# Nanobody design against Cmr5

The target was the CRISPR type III-B/RAMP module-associated protein Cmr5 from Desulfobacterales, or possibly one domain of it.

Target sequence: MLKNQKYSDAVFFSINGLANEDKMTAKRYKSLCKRSGGIFRTVGLVQFVTFIEAKGKKEKHYAWLSEHLRTEMDKVGALKSKGTEDYLANIRRLNLPEYMQASRNMLTLLQWHKRIGEILIEGTADDTEGE

Starting nanobody (both chains are numbered sequentially): EVQLVESGGGLVQTGDSLRLSCAASGSDSEFVLVAWFRQAPGKQRELVARVYGEDIIGYADFAKVRFTISRDTAKQTVYLQMSSLRPEDTAVYYCAVVDDYGLYWGQGTQVTVSS

Computed backbone of the complex, before any changes:
């Protein structure tokens, strides 16, 4: 039995839901999934979520990742509610142990996004989006 | 560290069958996702077949009728049964597996189908 089956299932559900979407945008999402763990390790949880949400206002593949991660964090019970519907505000209200656990949980989801995206999304992971 | 070794490739005639094997070693967890890809000379790597958990989740159009992916969890081995082989199936075939710790690729096995 997989150690992180609820995490892999949540990510699989998100990525499988892209099956009928525009293929060019899906390739950009795949490339983003490949890079996102590195970005996350560099900037940390708050800055990562801020960055992905901001980019998502203008770029669909970032909007997909932002919504997928929000949904996945909820499905796996990885983010404690702190009295608001604002996802980023909830993250900012975490105490230190909660923040560190949420950070580990997000990195786990990003790692699954990289692995599952590589296999489920057509095209090369090396295709550069127009960024 | 997981190591994947593909085998079963070779030179065959049009119409022949081959069974490719991908043996995994060094893993202490189950594979959540297994897949076969192929790459012909000068072409991009393309999907052949993939399985999530116990469910076959897709075959490429060229593979839907002629190829079957399967796995033997006890042996940590993934298979691709290929029948009615054609010259256009000539490629290096790669297996890929995903477990709790990563995505792993084999080094590939050459399949050459002569007319």
């Amino acid at each position: 039995m997989l150690k992180n089956q609820k995490y892999s299932d949540a990510v699989f559900f998100s990525i499988n839901g892209l099956a009928n979407e525009d293929k060019m945008t899906a390739k950009r999402y795949k490339s983003l999934c490949k890079r996102s763990g590195g970005i996350f390790r560099t900037v940390g949880l708050v800055q990562f979520v801020t960055f992905i949400e901001a980019k998502g206002k203008k770029e669909k593949h970032y909007a997909w990742l932002s919504e997928h991660l929000r949904t996945e964090m909820d499905k796996v019970g990885a983010l404690k509610s702190k009295g608001t519907e604002d996802y980023l505000a909830n993250i900012r209200r975490l105490n230190l142990p909660e923040y560190m656990q949420a950070s580990r949980n997000m990195l786990t989801l990003l790692q699954w996004h990289k692995r599952i995206g590589e296999i489920l999304i057509e095209g090369t992971a090396d295709d550069t989006e127009g960024e | 560290e997981v190591q994947l070794v593909e085998s079963g490739g070779g030179l065959v005639q049009t119409g022949d069958s081959l069974r490719l094997s991908c043996a995994a070693s060094g893993s202490d967890s189950e594979f959540v996702l297994v897949a076969w890809f192929r790459q012909a000379p000068g072409k991009q790597r393309e999907l052949v077949a993939r399985v999530y958990g116990e469910d076959i989740i897709g075959y490429a159009d060229f593979a839907k009728v002629r190829f079957t992916i399967s796995r033997d969890t006890a042996k940590q081995t993934v298979y691709l049964q290929m029948s009615s082989l054609r010259p256009e199936d000539t490629a290096v075939y790669y297996c890929a597996v995903v477990d709790d710790y990563g995505l792993y690729w084999g080094q590939g096995t050459q399949v050459t189908v002569s007319s």

Every structure and binding outcome described here was predicted by computation, not measured.

## Trial 1

When Y to F at position 52 and Y to D at position 101 were modelled together, the complex was greatly destabilized. The binder's Y52, in CDR2, had hydrogen-bonded to target S8 and D9, including their backbone, and rested against F12. Its Y101, in CDR3, had only grazed target R115. The variant could not be placed reliably. Losing the Y52 hydroxyl may have contributed, but neither swap was isolated. The starting design remained the current lead.

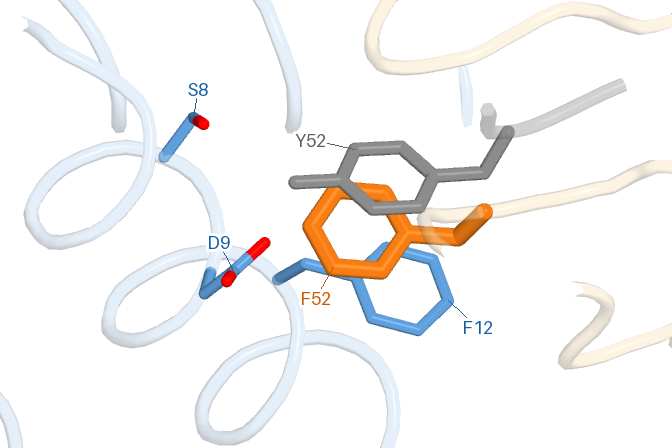
Y to F at position 52 beside target S8, D9 and F12, with the old side chain gray, the new one orange and target residues blue. Each close-up shows one of several predicted models, with close polar atoms joined by dashes; the description keeps to bonds found in a majority of the models.

## Trial 2

The variant with Y to K at position 52 and V to T at position 98 was predicted to bind far less strongly. Lysine removed the binder's ring beside target F12, while threonine added polarity where CDR3 had met target W112 and R115. Either could explain why no dependable pose emerged. Both were discarded.

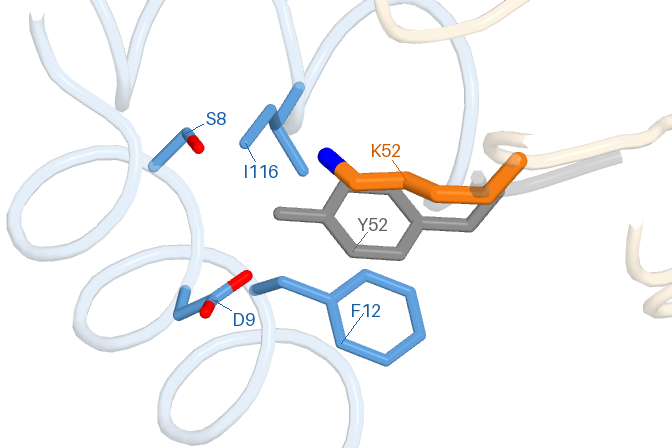
Y to K at position 52, overlaid on the earlier pose, with target S8, D9, F12 and I116.

## Trial 3

In silico, D to E at position 100 with L to V at position 103 raised the predicted affinity. In CDR3, D100 had touched target L2 and K3 and hydrogen-bonded to the backbone of K3 and N4. The longer E100 bonded to N4 and reached W112, keeping its own backbone bond to R115. V103 retained leucine's contacts with target E118 and I119 and added R115.

Elsewhere, the binder's framework W105 gained a hydrogen bond to target E118, while R50 lost its bond to I119, I57 left L120 and V98 left W112. A closer CDR3 fit may have outweighed these losses, though neither swap could be credited alone. The variant became the current lead.

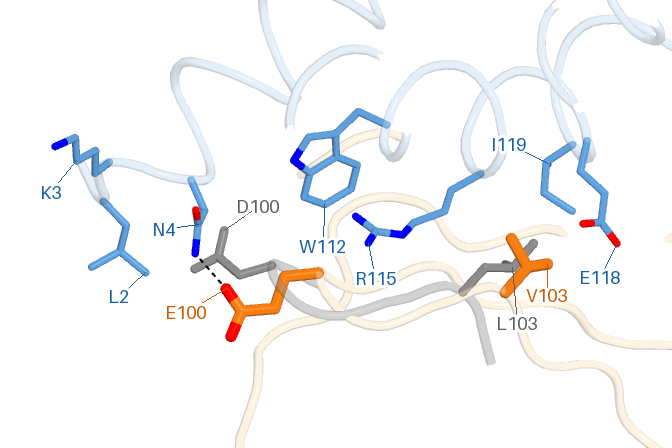
D to E at position 100 and L to V at position 103, with target N4, W112, R115, E118 and I119.

## Trial 4

In this model, S to T at position 29 appeared to leave binding unchanged. Neither residue at this CDR1 site touched the target consistently, so the added methyl group presumably had nothing to engage. The swap was not kept.

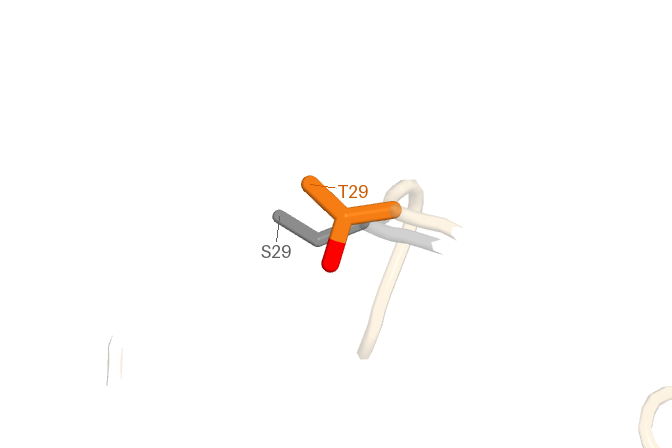
S to T at position 29, with no target residue near enough to draw.

## Trial 5

Modelled with the target, the variant with G to L at position 102 seemed a far weaker binder. G102 had only brushed target R115, yet leucine left the binding position uncertain and was rejected. CDR3 may need glycine's small size or backbone freedom here.

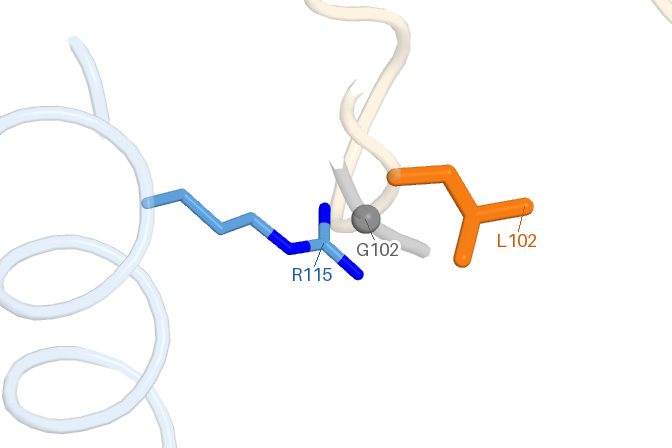
G to L at position 102 beside target R115.

## Trial 6

When Y to T at position 52 and G to E at position 102 were modelled, the complex was strongly destabilized. Threonine was probably too short to reproduce tyrosine's contacts with target S8, D9 and F12. Glutamate could in principle pair with target R115, but it replaced the flexible glycine. No credible arrangement emerged, and both swaps were dropped.

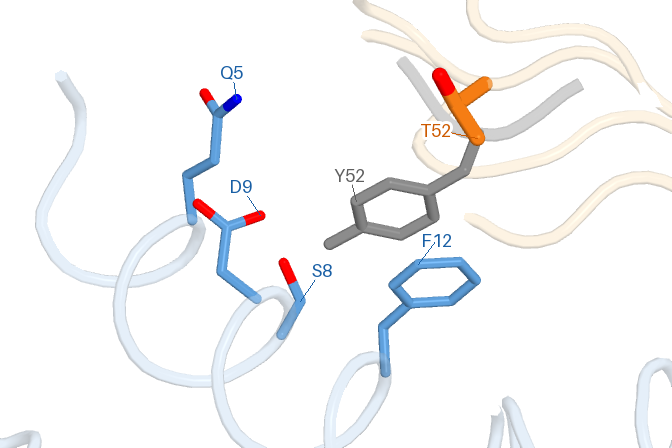
Y to T at position 52, overlaid on the earlier pose, with target Q5, S8, D9 and F12.

## Trial 7

The variant with I to E at position 57 was predicted to bind more strongly. In CDR2, I57 had leaned against target F12, whereas E57 made no lasting contact. The binder's R50 shifted from target L120 to lie against F12 and hydrogen-bond to N16, and its L33 gained contact with target I116. The benefit therefore seemed indirect, perhaps from making room for R50. This variant became the current lead.

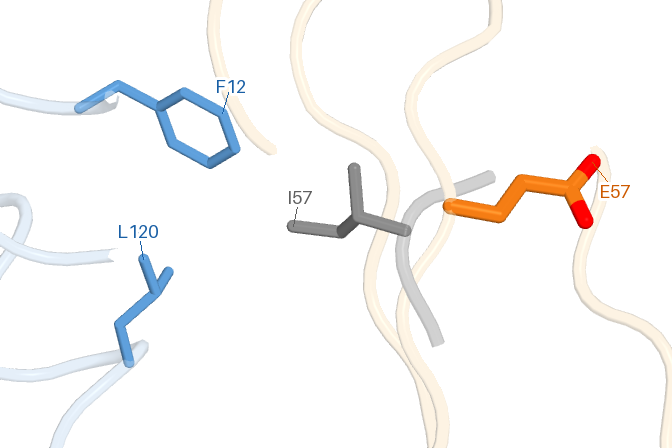
I to E at position 57 with target F12 and L120.

## Trial 8

In silico, Y to K at position 52 with V to S at position 103 sharply lowered the expected affinity. K52 still touched target S8, D9 and F12, bonded to S8 and formed a salt bridge with D9, but lacked tyrosine's bonds to the target backbone. S103 traded target R115 and E118 for I119. The binder's L33, I56 and E100 also lost packing against I116, F12 and N4, respectively. The charge pair apparently could not compensate, and the current lead stood.

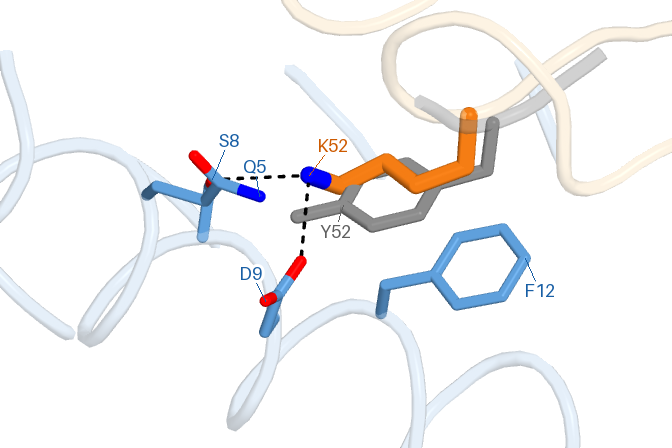
Y to K at position 52 with target Q5, S8, D9 and F12.

## Trial 9

In this model, D to E at position 28 appeared to make binding no better or worse. The swap preserved the charge at a CDR1 site with no persistent target contact. The binder's E100 lost packing against target N4 at no evident cost. D28 was retained.

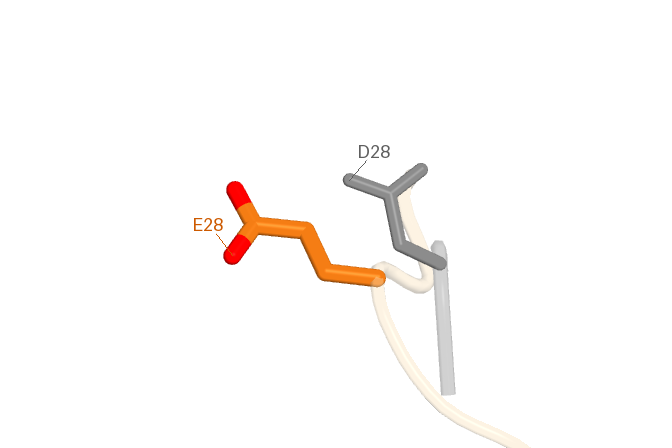
D to E at position 28, with no target residue near enough to draw.

## Trial 10

Modelled in complex, the variant with V to S at position 32 seemed a much weaker binder. V32, in CDR1, had rested against target W112, and with serine the nanobody found no reliable placement. A small polar side chain was probably a poor partner for that broad aromatic ring. V32 stayed.

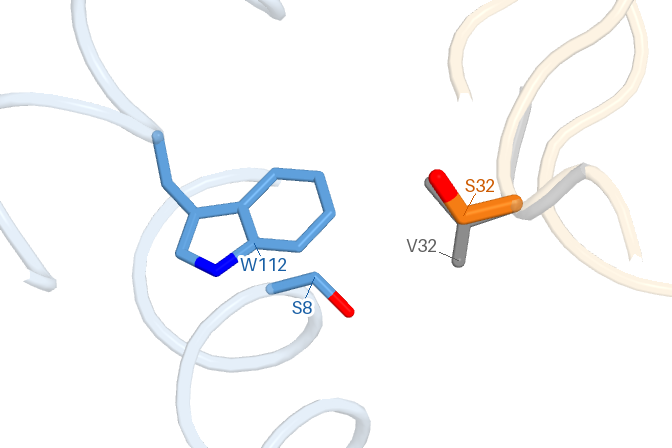
V to S at position 32, overlaid on the earlier pose, with target S8 and W112.

## Trial 11

When D to Y at position 99 was modelled, the complex was destabilized. Both CDR3 residues only skimmed target W112 and R115, so the ring added no real contact. The binder's R50 regained target L120, while L33 lost I116 and E100 lost packing against N4. These shifts did not clearly explain the result. The swap was rejected.

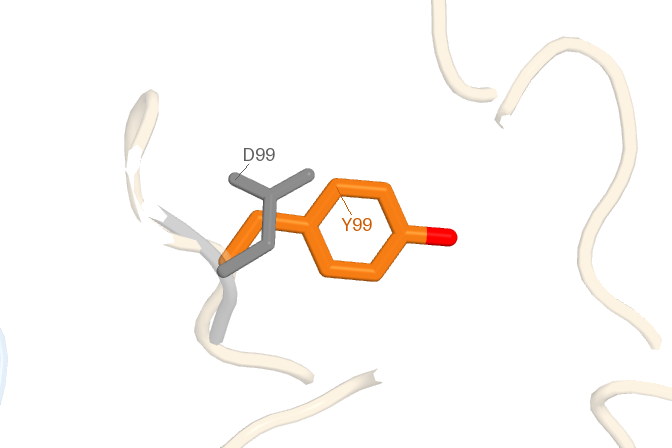
D to Y at position 99, with no target residue near enough to draw.

## Trial 12

The variant with I to N at position 56 and E to D at position 100 was expected to bind about as strongly as the current lead. N56, in CDR2, touched target F12 as isoleucine had. D100 lost target W112 but kept the hydrogen bonds to N4 and R115, suggesting that glutamate's extra reach was dispensable here. Neither swap was carried forward.

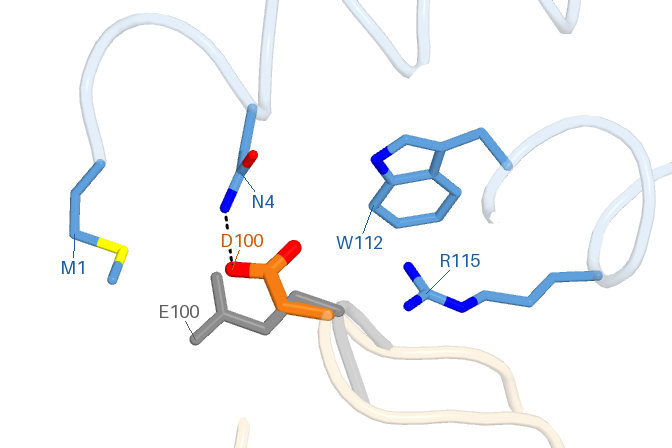
E to D at position 100 with target M1, N4, W112 and R115.

## Trial 13

In silico, L to N at position 33 with R to L at position 50 greatly lowered the predicted affinity. Asparagine put a polar group where the binder's L33 had covered hydrophobic target I116, I119 and L120. Leucine could not reproduce the hydrogen bond from R50 to target N16. Either might account for the unresolved binding pose, and both were discarded.

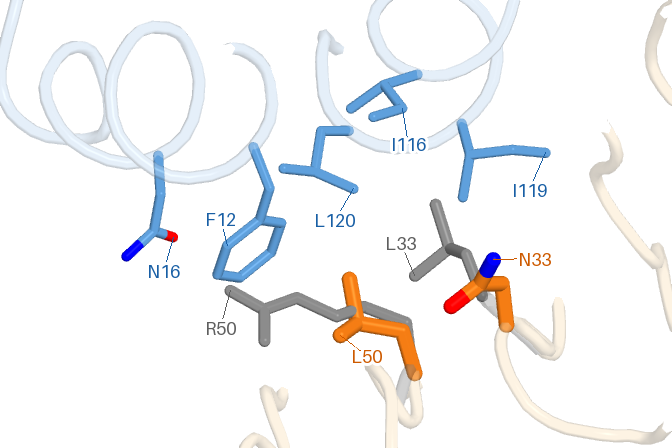
L to N at position 33 and R to L at position 50, overlaid on the earlier pose, with target F12, N16, I116, I119 and L120.

## Trial 14

In this model, R to P at position 50 with Y to T at position 52 appeared to leave the nanobody far worse at binding. The swaps removed the side chains bonding to target N16, S8 and D9, both of which had also touched F12. Proline may additionally have distorted the binder's strand. No trustworthy pose emerged, and the current lead stood.

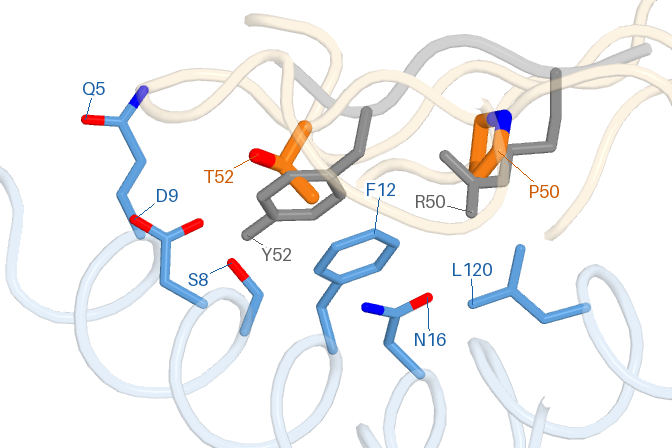
R to P at position 50 and Y to T at position 52, with target S8, D9, F12 and N16.

## Trial 15

Modelled with the target, the variant with V to S at position 103 seemed a weaker binder. Serine lost valine's contacts with target R115 and E118, and the binder's W105 lost its bond to E118. L33 and E100 also lost packing, although R50 regained target L120. Valine's nonpolar bulk probably helped seat CDR3, and it was retained. The decline was milder than in trial 8, suggesting that K52 had added to that loss.

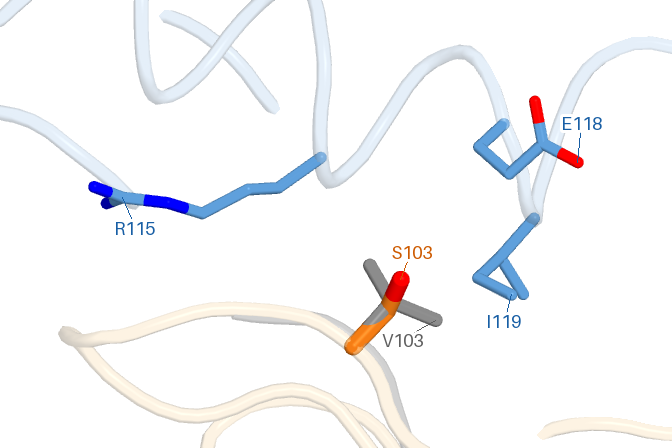
V to S at position 103 with target R115, E118 and I119.

## Trial 16

When Y to H at position 52 was modelled, the complex was severely destabilized. H52 still touched target F12 and bonded to D9, but lost S8 and the bonds to the target backbone. The binder's L33 left I116 and I56 left F12, while R50 regained L120. This lone swap suggested that a shorter polar ring could not match tyrosine's reach. Y52 stayed.

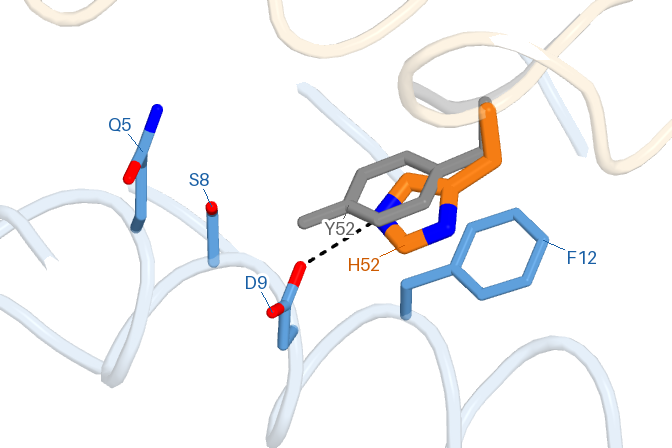
Y to H at position 52 with target Q5, S8, D9 and F12.

## Trial 17

The variant with A to L at position 35 and R to K at position 50 was predicted to bind far less strongly. L35, in CDR1, pressed against target I119, which alanine had hardly reached, but the binder's L33 lost I116 and I119. K50 kept the bond to target N16, yet both it and I56 lost F12. Crowding by leucine or loss of arginine's flat guanidinium group could have been responsible. Neither swap was kept.

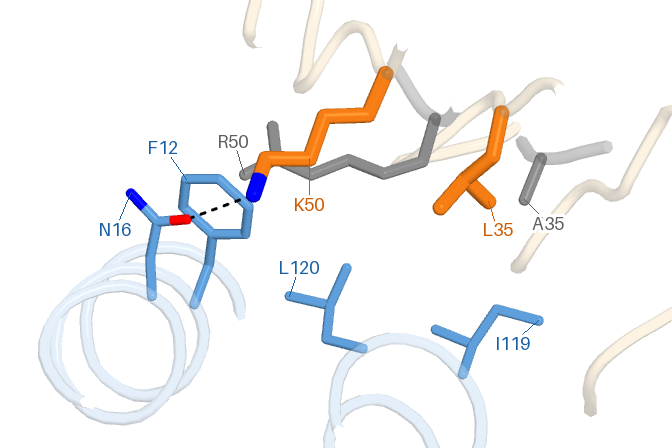
A to L at position 35 and R to K at position 50, with target F12, N16, I119 and L120.

## What the predictions favor

The best design came from trial 7 and carried I to E at position 57, D to E at position 100 and L to V at position 103. It was predicted to bind far better than the starting nanobody, with a confidently modelled interface.

Final sequence: EVQLVESGGGLVQTGDSLRLSCAASGSDSEFVLVAWFRQAPGKQRELVARVYGEDIEGYADFAKVRFTISRDTAKQTVYLQMSSLRPEDTAVYYCAVVDEYGVYWGQGTQVTVSS

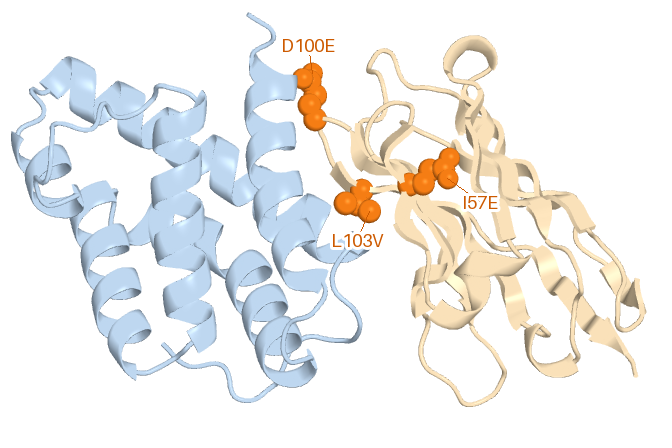
The final complex, with the target pale blue, the binder pale orange and side chains that differ from the start as orange spheres.

The predictions favored a binder that combined hydrogen bonds and hydrophobic cover on a largely helical target surface. In CDR2, that meant tyrosine at position 52 for target S8, D9 and F12, arginine at 50 for F12 and N16, and glutamate over isoleucine at 57. Nonpolar binder residues V32, L33, F37 and V98 together covered target W112, I116, I119 and L120. In CDR3, either acidic residue at 100 served target N4, while V103 met R115 and E118, and the adjoining framework W105 bonded to E118.

The predictions argued against serine at binder positions 32 and 103, tyrosine at 99 and leucine in place of G102. Every variant replacing Y52 or R50 was predicted to bind far worse, although R50 was never changed alone. Conservative swaps at positions 28 and 29, away from the target, offered no computed gain.